Student: The target is a STAS domain-containing protein from Streptomyces: MTTSTSPGQQLPLAISADDERVIVTFHGVLYSSMALALEEQLQDPRLSGSREWLFDMGAVERIDLVCAYALLRVAGAAAAPSVRVTHANRRVERTLHHAGLHAVATFDA

The starting design is a 64-residue minibinder: SSEEAAITAAFYRIYREFIRMKAEAAEEGEEDEEEEEELEEEFDRELAPVRDAMLELLKKRRAQ

The predicted pose of the binder on its target:
């Protein structure tokens, strides 16, 4: 039975794929308590099956450092995907850089 | 690999402790910005060597 998901389990992200890449669109605030669930949801076979990942941060106000580390782990676990981060505001970009995500991802201005 | 598994285990150990500490702080009613910042700094300090080890491993795998 998979109907036990509570209303509060919705993460602020959506995964979509096209012929060229997988787009993960984040929104709102990524709180530290979400970090494990974030890793679990990003194990989606659409990500592992794609050579290009796009993290769209344009609607993200803030990301807690724990979640930034979780993104590093997810992006680093992939063998060699092309990972891009787009539209991150200054605060979000600083946090992602601090966590080391720039070592595995390209940041678009 | 056993190196990757060790890095993963270290990350989860530190993460679980951090989440436990945040839950304890919330239970005690200590939810101001200053307390949150201190917890985040402690987490960052503990995780920095794990992050560095992960980045070293990624460099090795991509150089092969």
């Amino acid at each position: 039975m998979t109907t036990s998901t509570s209303p509060g389990q919705q993460l602020p992200l959506a995964i979509s794929a096209d012929d060229e890449r997988v787009i993960v669109t984040f929104h709102g605030v990524l709180y530290s308590s979400m970090a494990l669930a974030l890793e679990e949801q990003l194990q989606d076979p659409r990500l592992s099956g794609s050579r290009e990942w796009l993290f769209d941060m344009g609607a993200v106000e803030r990301i807690d450092l724990v979640c930034a580390y979780a993104l590093l782990r997810v992006a680093g676990a992939a063998a060699a995907p092309s990972v891009r981060v787009t539209h991150a505001n200054r605060r979000v970009e600083r946090t992602l850089h601090h966590a080391g995500l720039h070592a595995v991802a390209t940041f678009d201005a | 690999s056993s190196e990757e598994a060790a890095i993963t285990a270290a990350f989860y150990r530190i993460y679980r402790e951090f989440i436990r500490m945040k839950a304890e702080a919330a239970e005690e009613g200590e939810e101001d910005e200053e307390e949150e910042e201190e917890l985040e700094e402690e987490f960052d300090r503990e995780l920095a060597p794990v992050r560095d080890a992960m980045l070293e491993l990624l460099k090795k795998r991509r150089a092969q």

How does it sit?

Tutor: Two binder helices lie against a largely helical face of the target. On the first, F11 rests on target Y69 and Y15 on V66. On the second, D44 and R51 hydrogen-bond to target H98, while M54, L55, L58 and R62 meet L72, A103, G76 and V104, respectively. All structures and outcomes here come from computation, not from experiment.

Student: What does D44Q do?

Tutor: It is predicted to boost binding greatly, and becomes the baseline. Like aspartate, glutamine touches and hydrogen-bonds to target H98, but it is longer and neutral. That may let the helices settle better, since binder F11 gains contact with target V66, and L55 with G100.

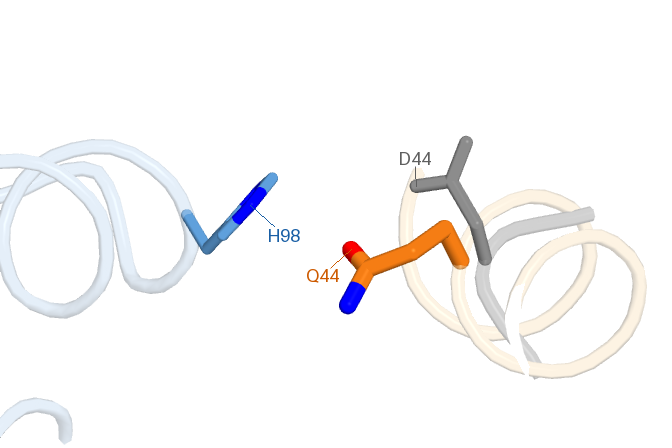
D44Q beside target H98, with the old side chain in gray, the new in orange and target residues in blue. Only one of the repeated predictions is pictured each time, with dashes for its possible hydrogen bonds; the text counts only contacts that most of the models share.

Student: And E4L, on the first helix?

Tutor: This variant ranks far lower. Binder E4 forms a salt bridge with target R73, which leucine cannot do. The variant has no reliable placement, so the lost charge pair is only a likely cause.

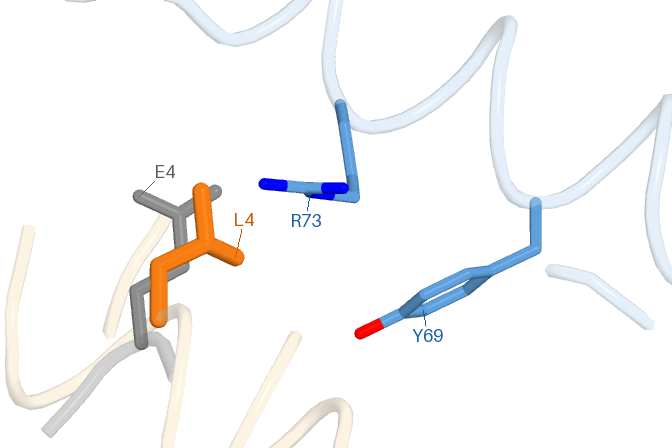
E4L overlaid on the earlier pose, near target Y69 and R73.

Student: What about I7V+F11L?

Tutor: The pair is predicted to weaken binding sharply, leaving the binder's position uncertain. In the baseline, I7 only grazes target Y69, whereas F11 lies against L65, V66 and Y69. The ring seems the greater loss, but this variant cannot separate the mutations.

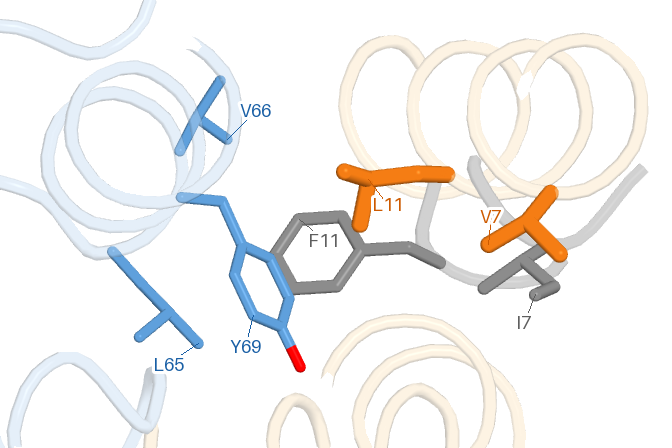
I7V+F11L with target L65, V66 and Y69.

Student: How does F11M fare alone?

Tutor: It ranks much lower, with no dependable pose. Methionine is hydrophobic but flexible, and probably cannot replace a broad, flat ring against target L65, V66 and Y69.

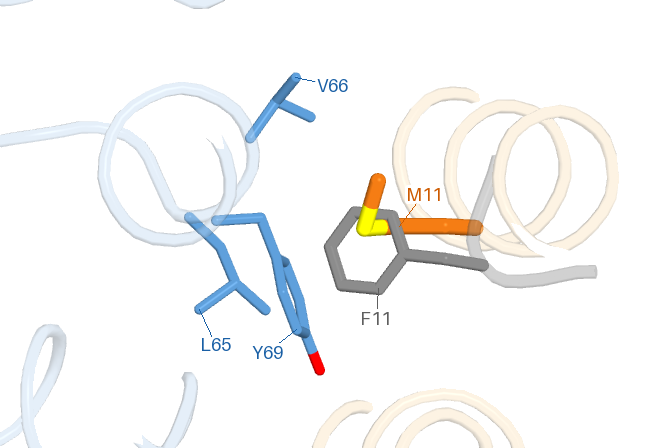
F11M with target L65, V66 and Y69.

Student: What happens with L55Y?

Tutor: Binding is predicted to diminish greatly. Binder L55 nestles against target L72, G100 and A103. A bulky, hydroxyl-bearing ring may fit poorly there, though the variant's placement is too uncertain to show it.

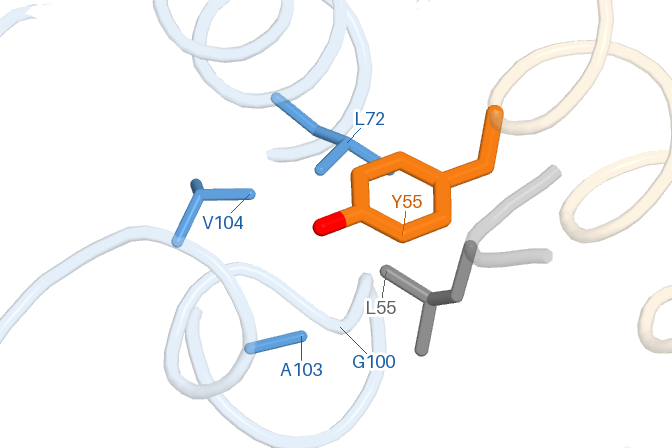
L55Y near target L72, G100, A103 and V104.

Student: And F11V?

Tutor: It ranks far below the baseline, without a trustworthy pose. Valine is short and less suited to helices, and presumably cannot span target L65, V66 and Y69 as phenylalanine does.

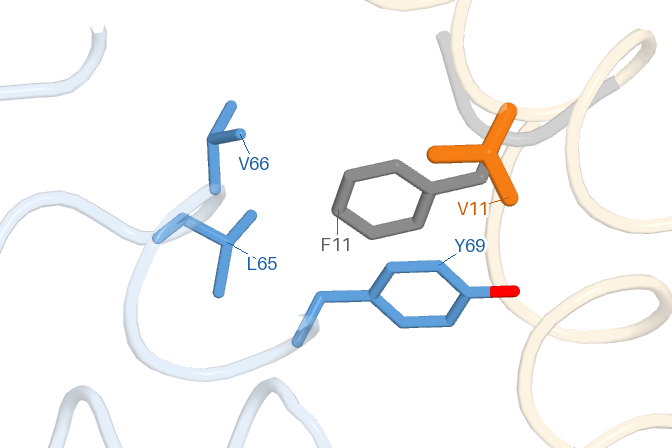
F11V overlaid on the earlier pose, near target L65, V66 and Y69.

Student: What does E4K do?

Tutor: It is predicted to weaken binding severely, and no clear pose emerges. Lysine puts a positive charge where glutamate pairs with target R73. Together with E4L, this suggests that this arrangement prefers an acid here.

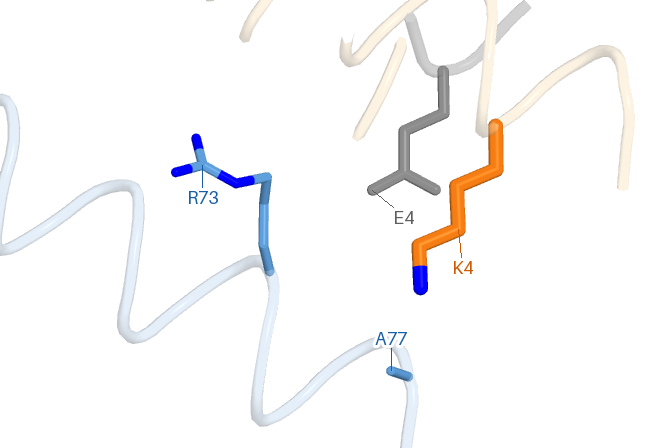
E4K near target R73 and A77.

Student: How about L55E?

Tutor: That variant ranks far lower. Glutamate keeps contact with target A103 but loses L72 and G100. The binder's E4 salt bridge to R73 and Y15 hydrogen bond to D64 also disappear. A charge probably sits badly on this nonpolar patch.

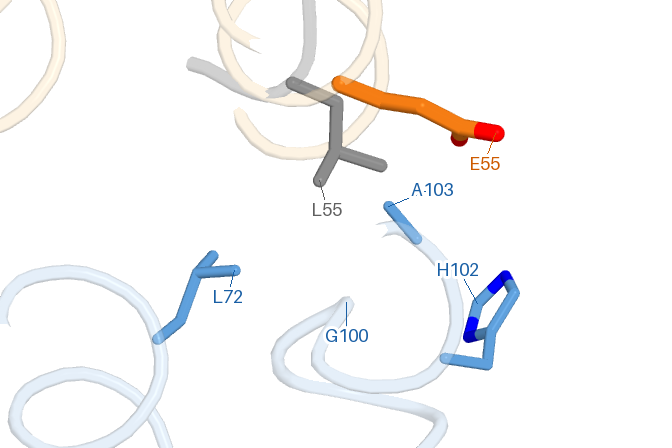
L55E with target L72, G100, H102 and A103.

Student: What comes of L47I?

Tutor: It is predicted to strengthen binding and is carried forward. Leucine only brushes target L65, while isoleucine, branching nearer the backbone, rests against Y69, and the binder shifts. Binder F11 now meets target R73, and Y12 hydrogen-bonds to E39 and R73. In exchange, E4 loses its salt bridge and T8 leaves Y69. The gain may come from this whole rearrangement, in which that salt bridge is dispensable.

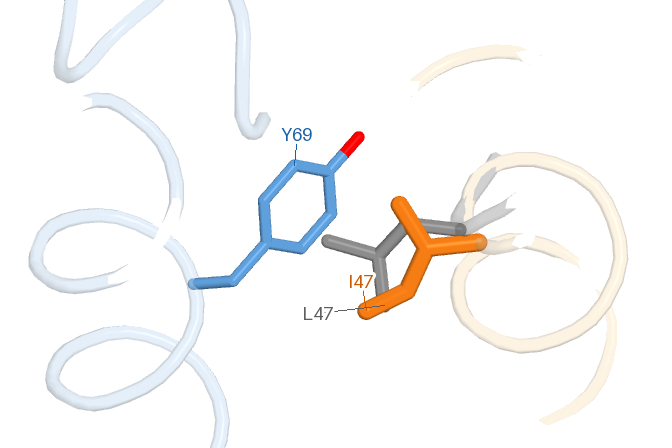
L47I beside target Y69, with the old binder overlaid on the new pose.

Student: And I47F at the same position?

Tutor: It ranks lower. The ring contacts target A99 instead of Y69, and the binder moves again. The earlier E4 and T8 contacts return, while F11 loses R73 and Y12 loses its hydrogen bonds to E39 and R73. Side-chain shape here seems to steer the pose, with isoleucine giving the preferred one.

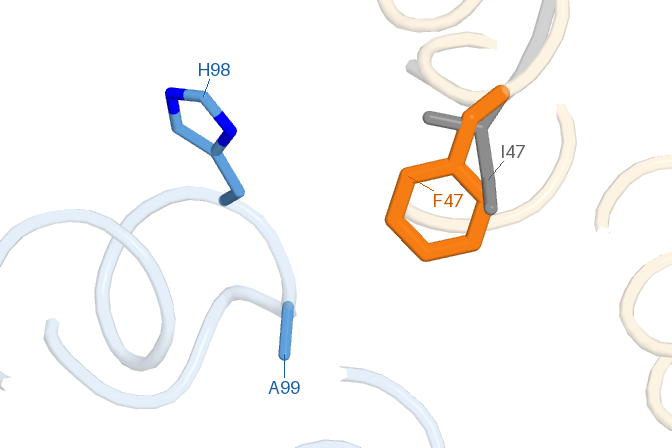
I47F near target H98 and A99, with the old binder overlaid on the new pose.

Student: What about F43D+L55M?

Tutor: Together they are predicted to diminish binding drastically, with no reliable docking. Binder F43 covers target L65, V66 and Y69, and L55 touches A103. Putting a small charged group on that hydrophobic surface looks costly, but methionine may contribute too.

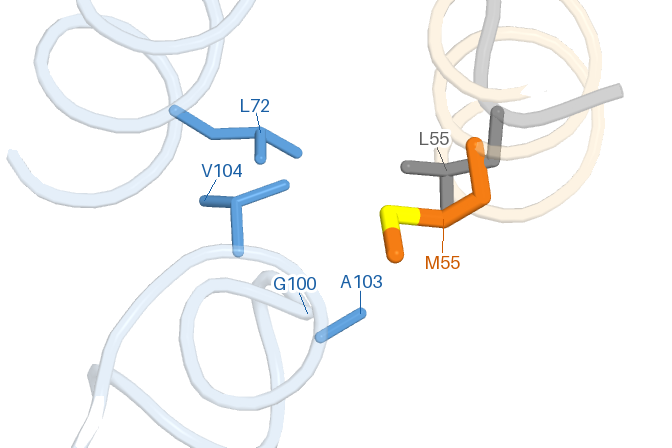
The L55M mutation near target L72, G100, A103 and V104.

Student: How does R62V do?

Tutor: It ranks far lower, and its placement is uncertain. Binder R62 has no consistent target contact in this baseline, so the contacts do not explain the drop.

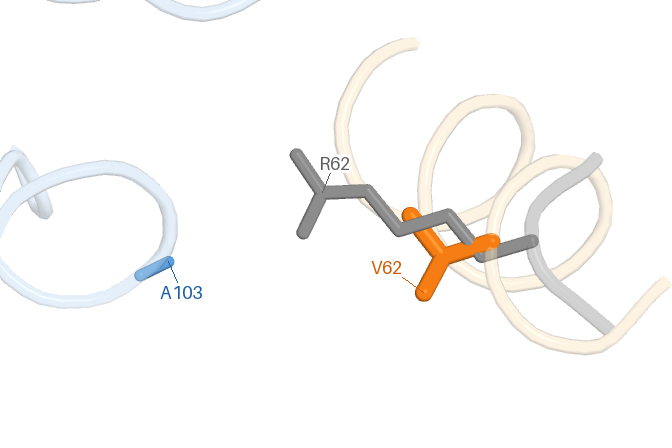
R62V overlaid on the earlier pose, near target A103.

Student: And F11G?

Tutor: Predicted binding weakens greatly, with no settled pose. F11 now lies against target R73. Glycine removes that side chain and tends to loosen helices, and either effect could matter.

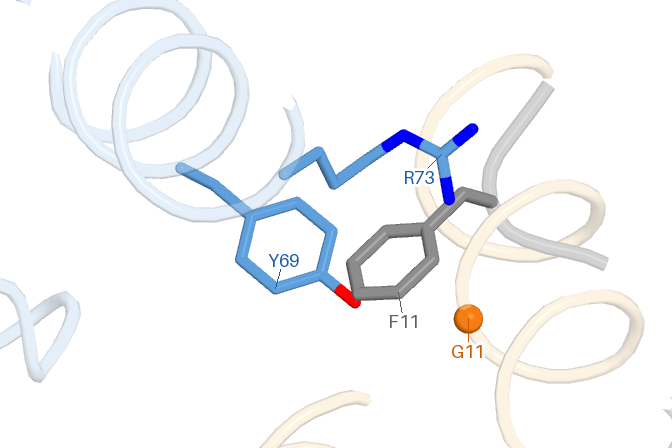
F11G near target Y69 and R73.

Student: What does M21A+L58R do?

Tutor: It is predicted to boost binding substantially, and becomes the new baseline. Binder position 21 makes no steady target contact before or after. Arginine at 58 keeps leucine's contact with target G76 and also reaches V104, plausibly through its long carbon chain. Binder E4 gains contact with A78, including a backbone hydrogen bond, and T8 meets R73. Meanwhile Y12 leaves R73, and R51 loses a hydrogen bond to A99's backbone. Neither mutation appears alone, so the credit cannot be divided.

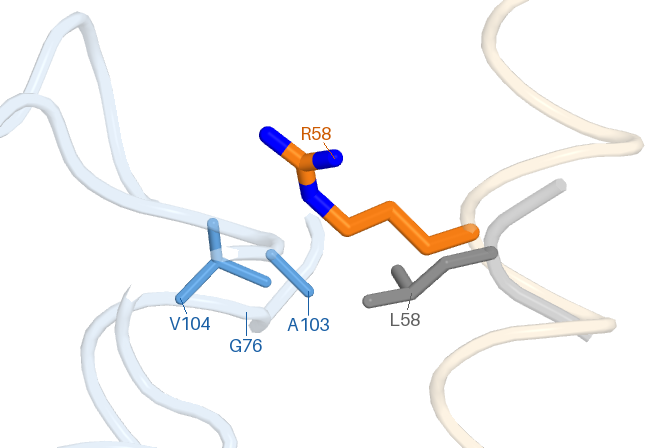
The L58R mutation with target G76, A103 and V104.

Student: What about F18A?

Tutor: It ranks about the same, so the baseline keeps F18. The ring touches target S32 and V66, whereas alanine just skims V66. Binder E4 loses its packing against A78, but K22 gains a salt bridge with target D64, which may offset the losses.

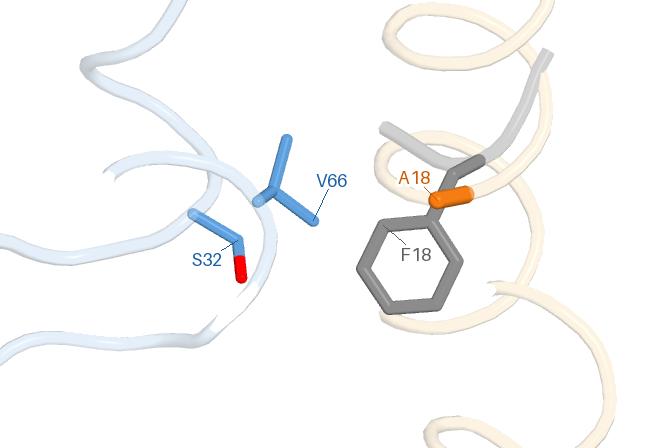
F18A with target S32 and V66.

Student: And Y12F+Q44I?

Tutor: This variant ranks much lower. Binder Y12 touches target L36 and hydrogen-bonds to E39; phenylalanine, lacking the hydroxyl, meets R73 instead. Q44 lies against L65 and Y69 and hydrogen-bonds to Y69 and H98; isoleucine merely grazes L65. Binder E4 also loses A78, and F43 loses L65. Both mutations remove hydrogen-bonding groups, so either could be responsible.

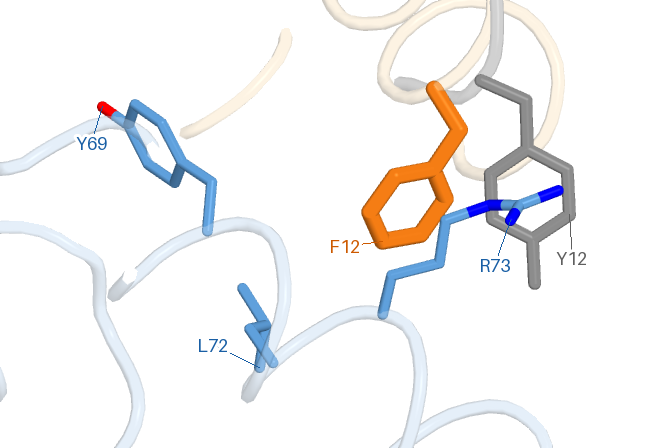
The Y12F mutation near target Y69, L72 and R73, with the old binder overlaid on the new pose.

Student: Which design comes out best overall?

Tutor: The one carrying M21A+D44Q+L47I+L58R, which ranks far higher than the start and has a confidently predicted interface: SSEEAAITAAFYRIYREFIRAKAEAAEEGEEDEEEEEELEEEFQREIAPVRDAMLELRKKRRAQ

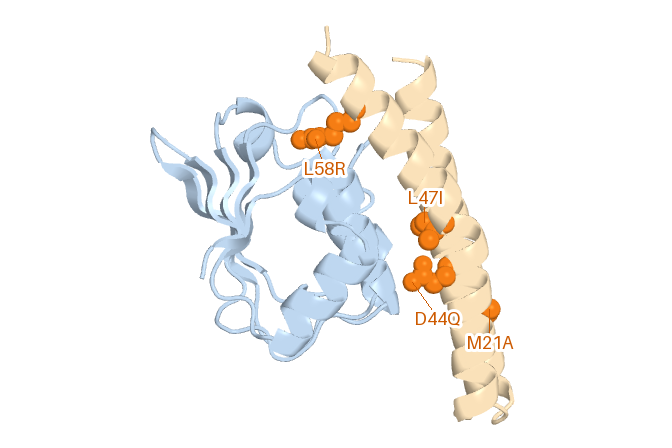
The final complex, with the target pale blue, the binder pale orange and side chains that differ from the start as orange spheres.

Student: So what does this target want from a binder?

Tutor: The predictions favor hydrophobic cover for target L65, V66 and Y69, supplied by binder F43 and I47, with isoleucine preferred over leucine or phenylalanine at 47. They favor phenylalanine at 11, finally against target R73, and leucine at 55, against A103.

Around these, they favor glutamine at 44, hydrogen-bonding to target Y69 and H98, and glutamate at 4, which ends up at A78's backbone. The best design also has tyrosines at 12 and 15 hydrogen-bonding to target E39, and arginine at 58 reaching V104, though their individual contributions are not isolated. Binder F18 appears replaceable.

The predictions argue against smaller or nonaromatic side chains at 11, tyrosine or an acid at 55, leucine or lysine at 4, and removing the polar groups at 12 and 44 together. They also favor keeping R62 over valine, even without a steady target contact.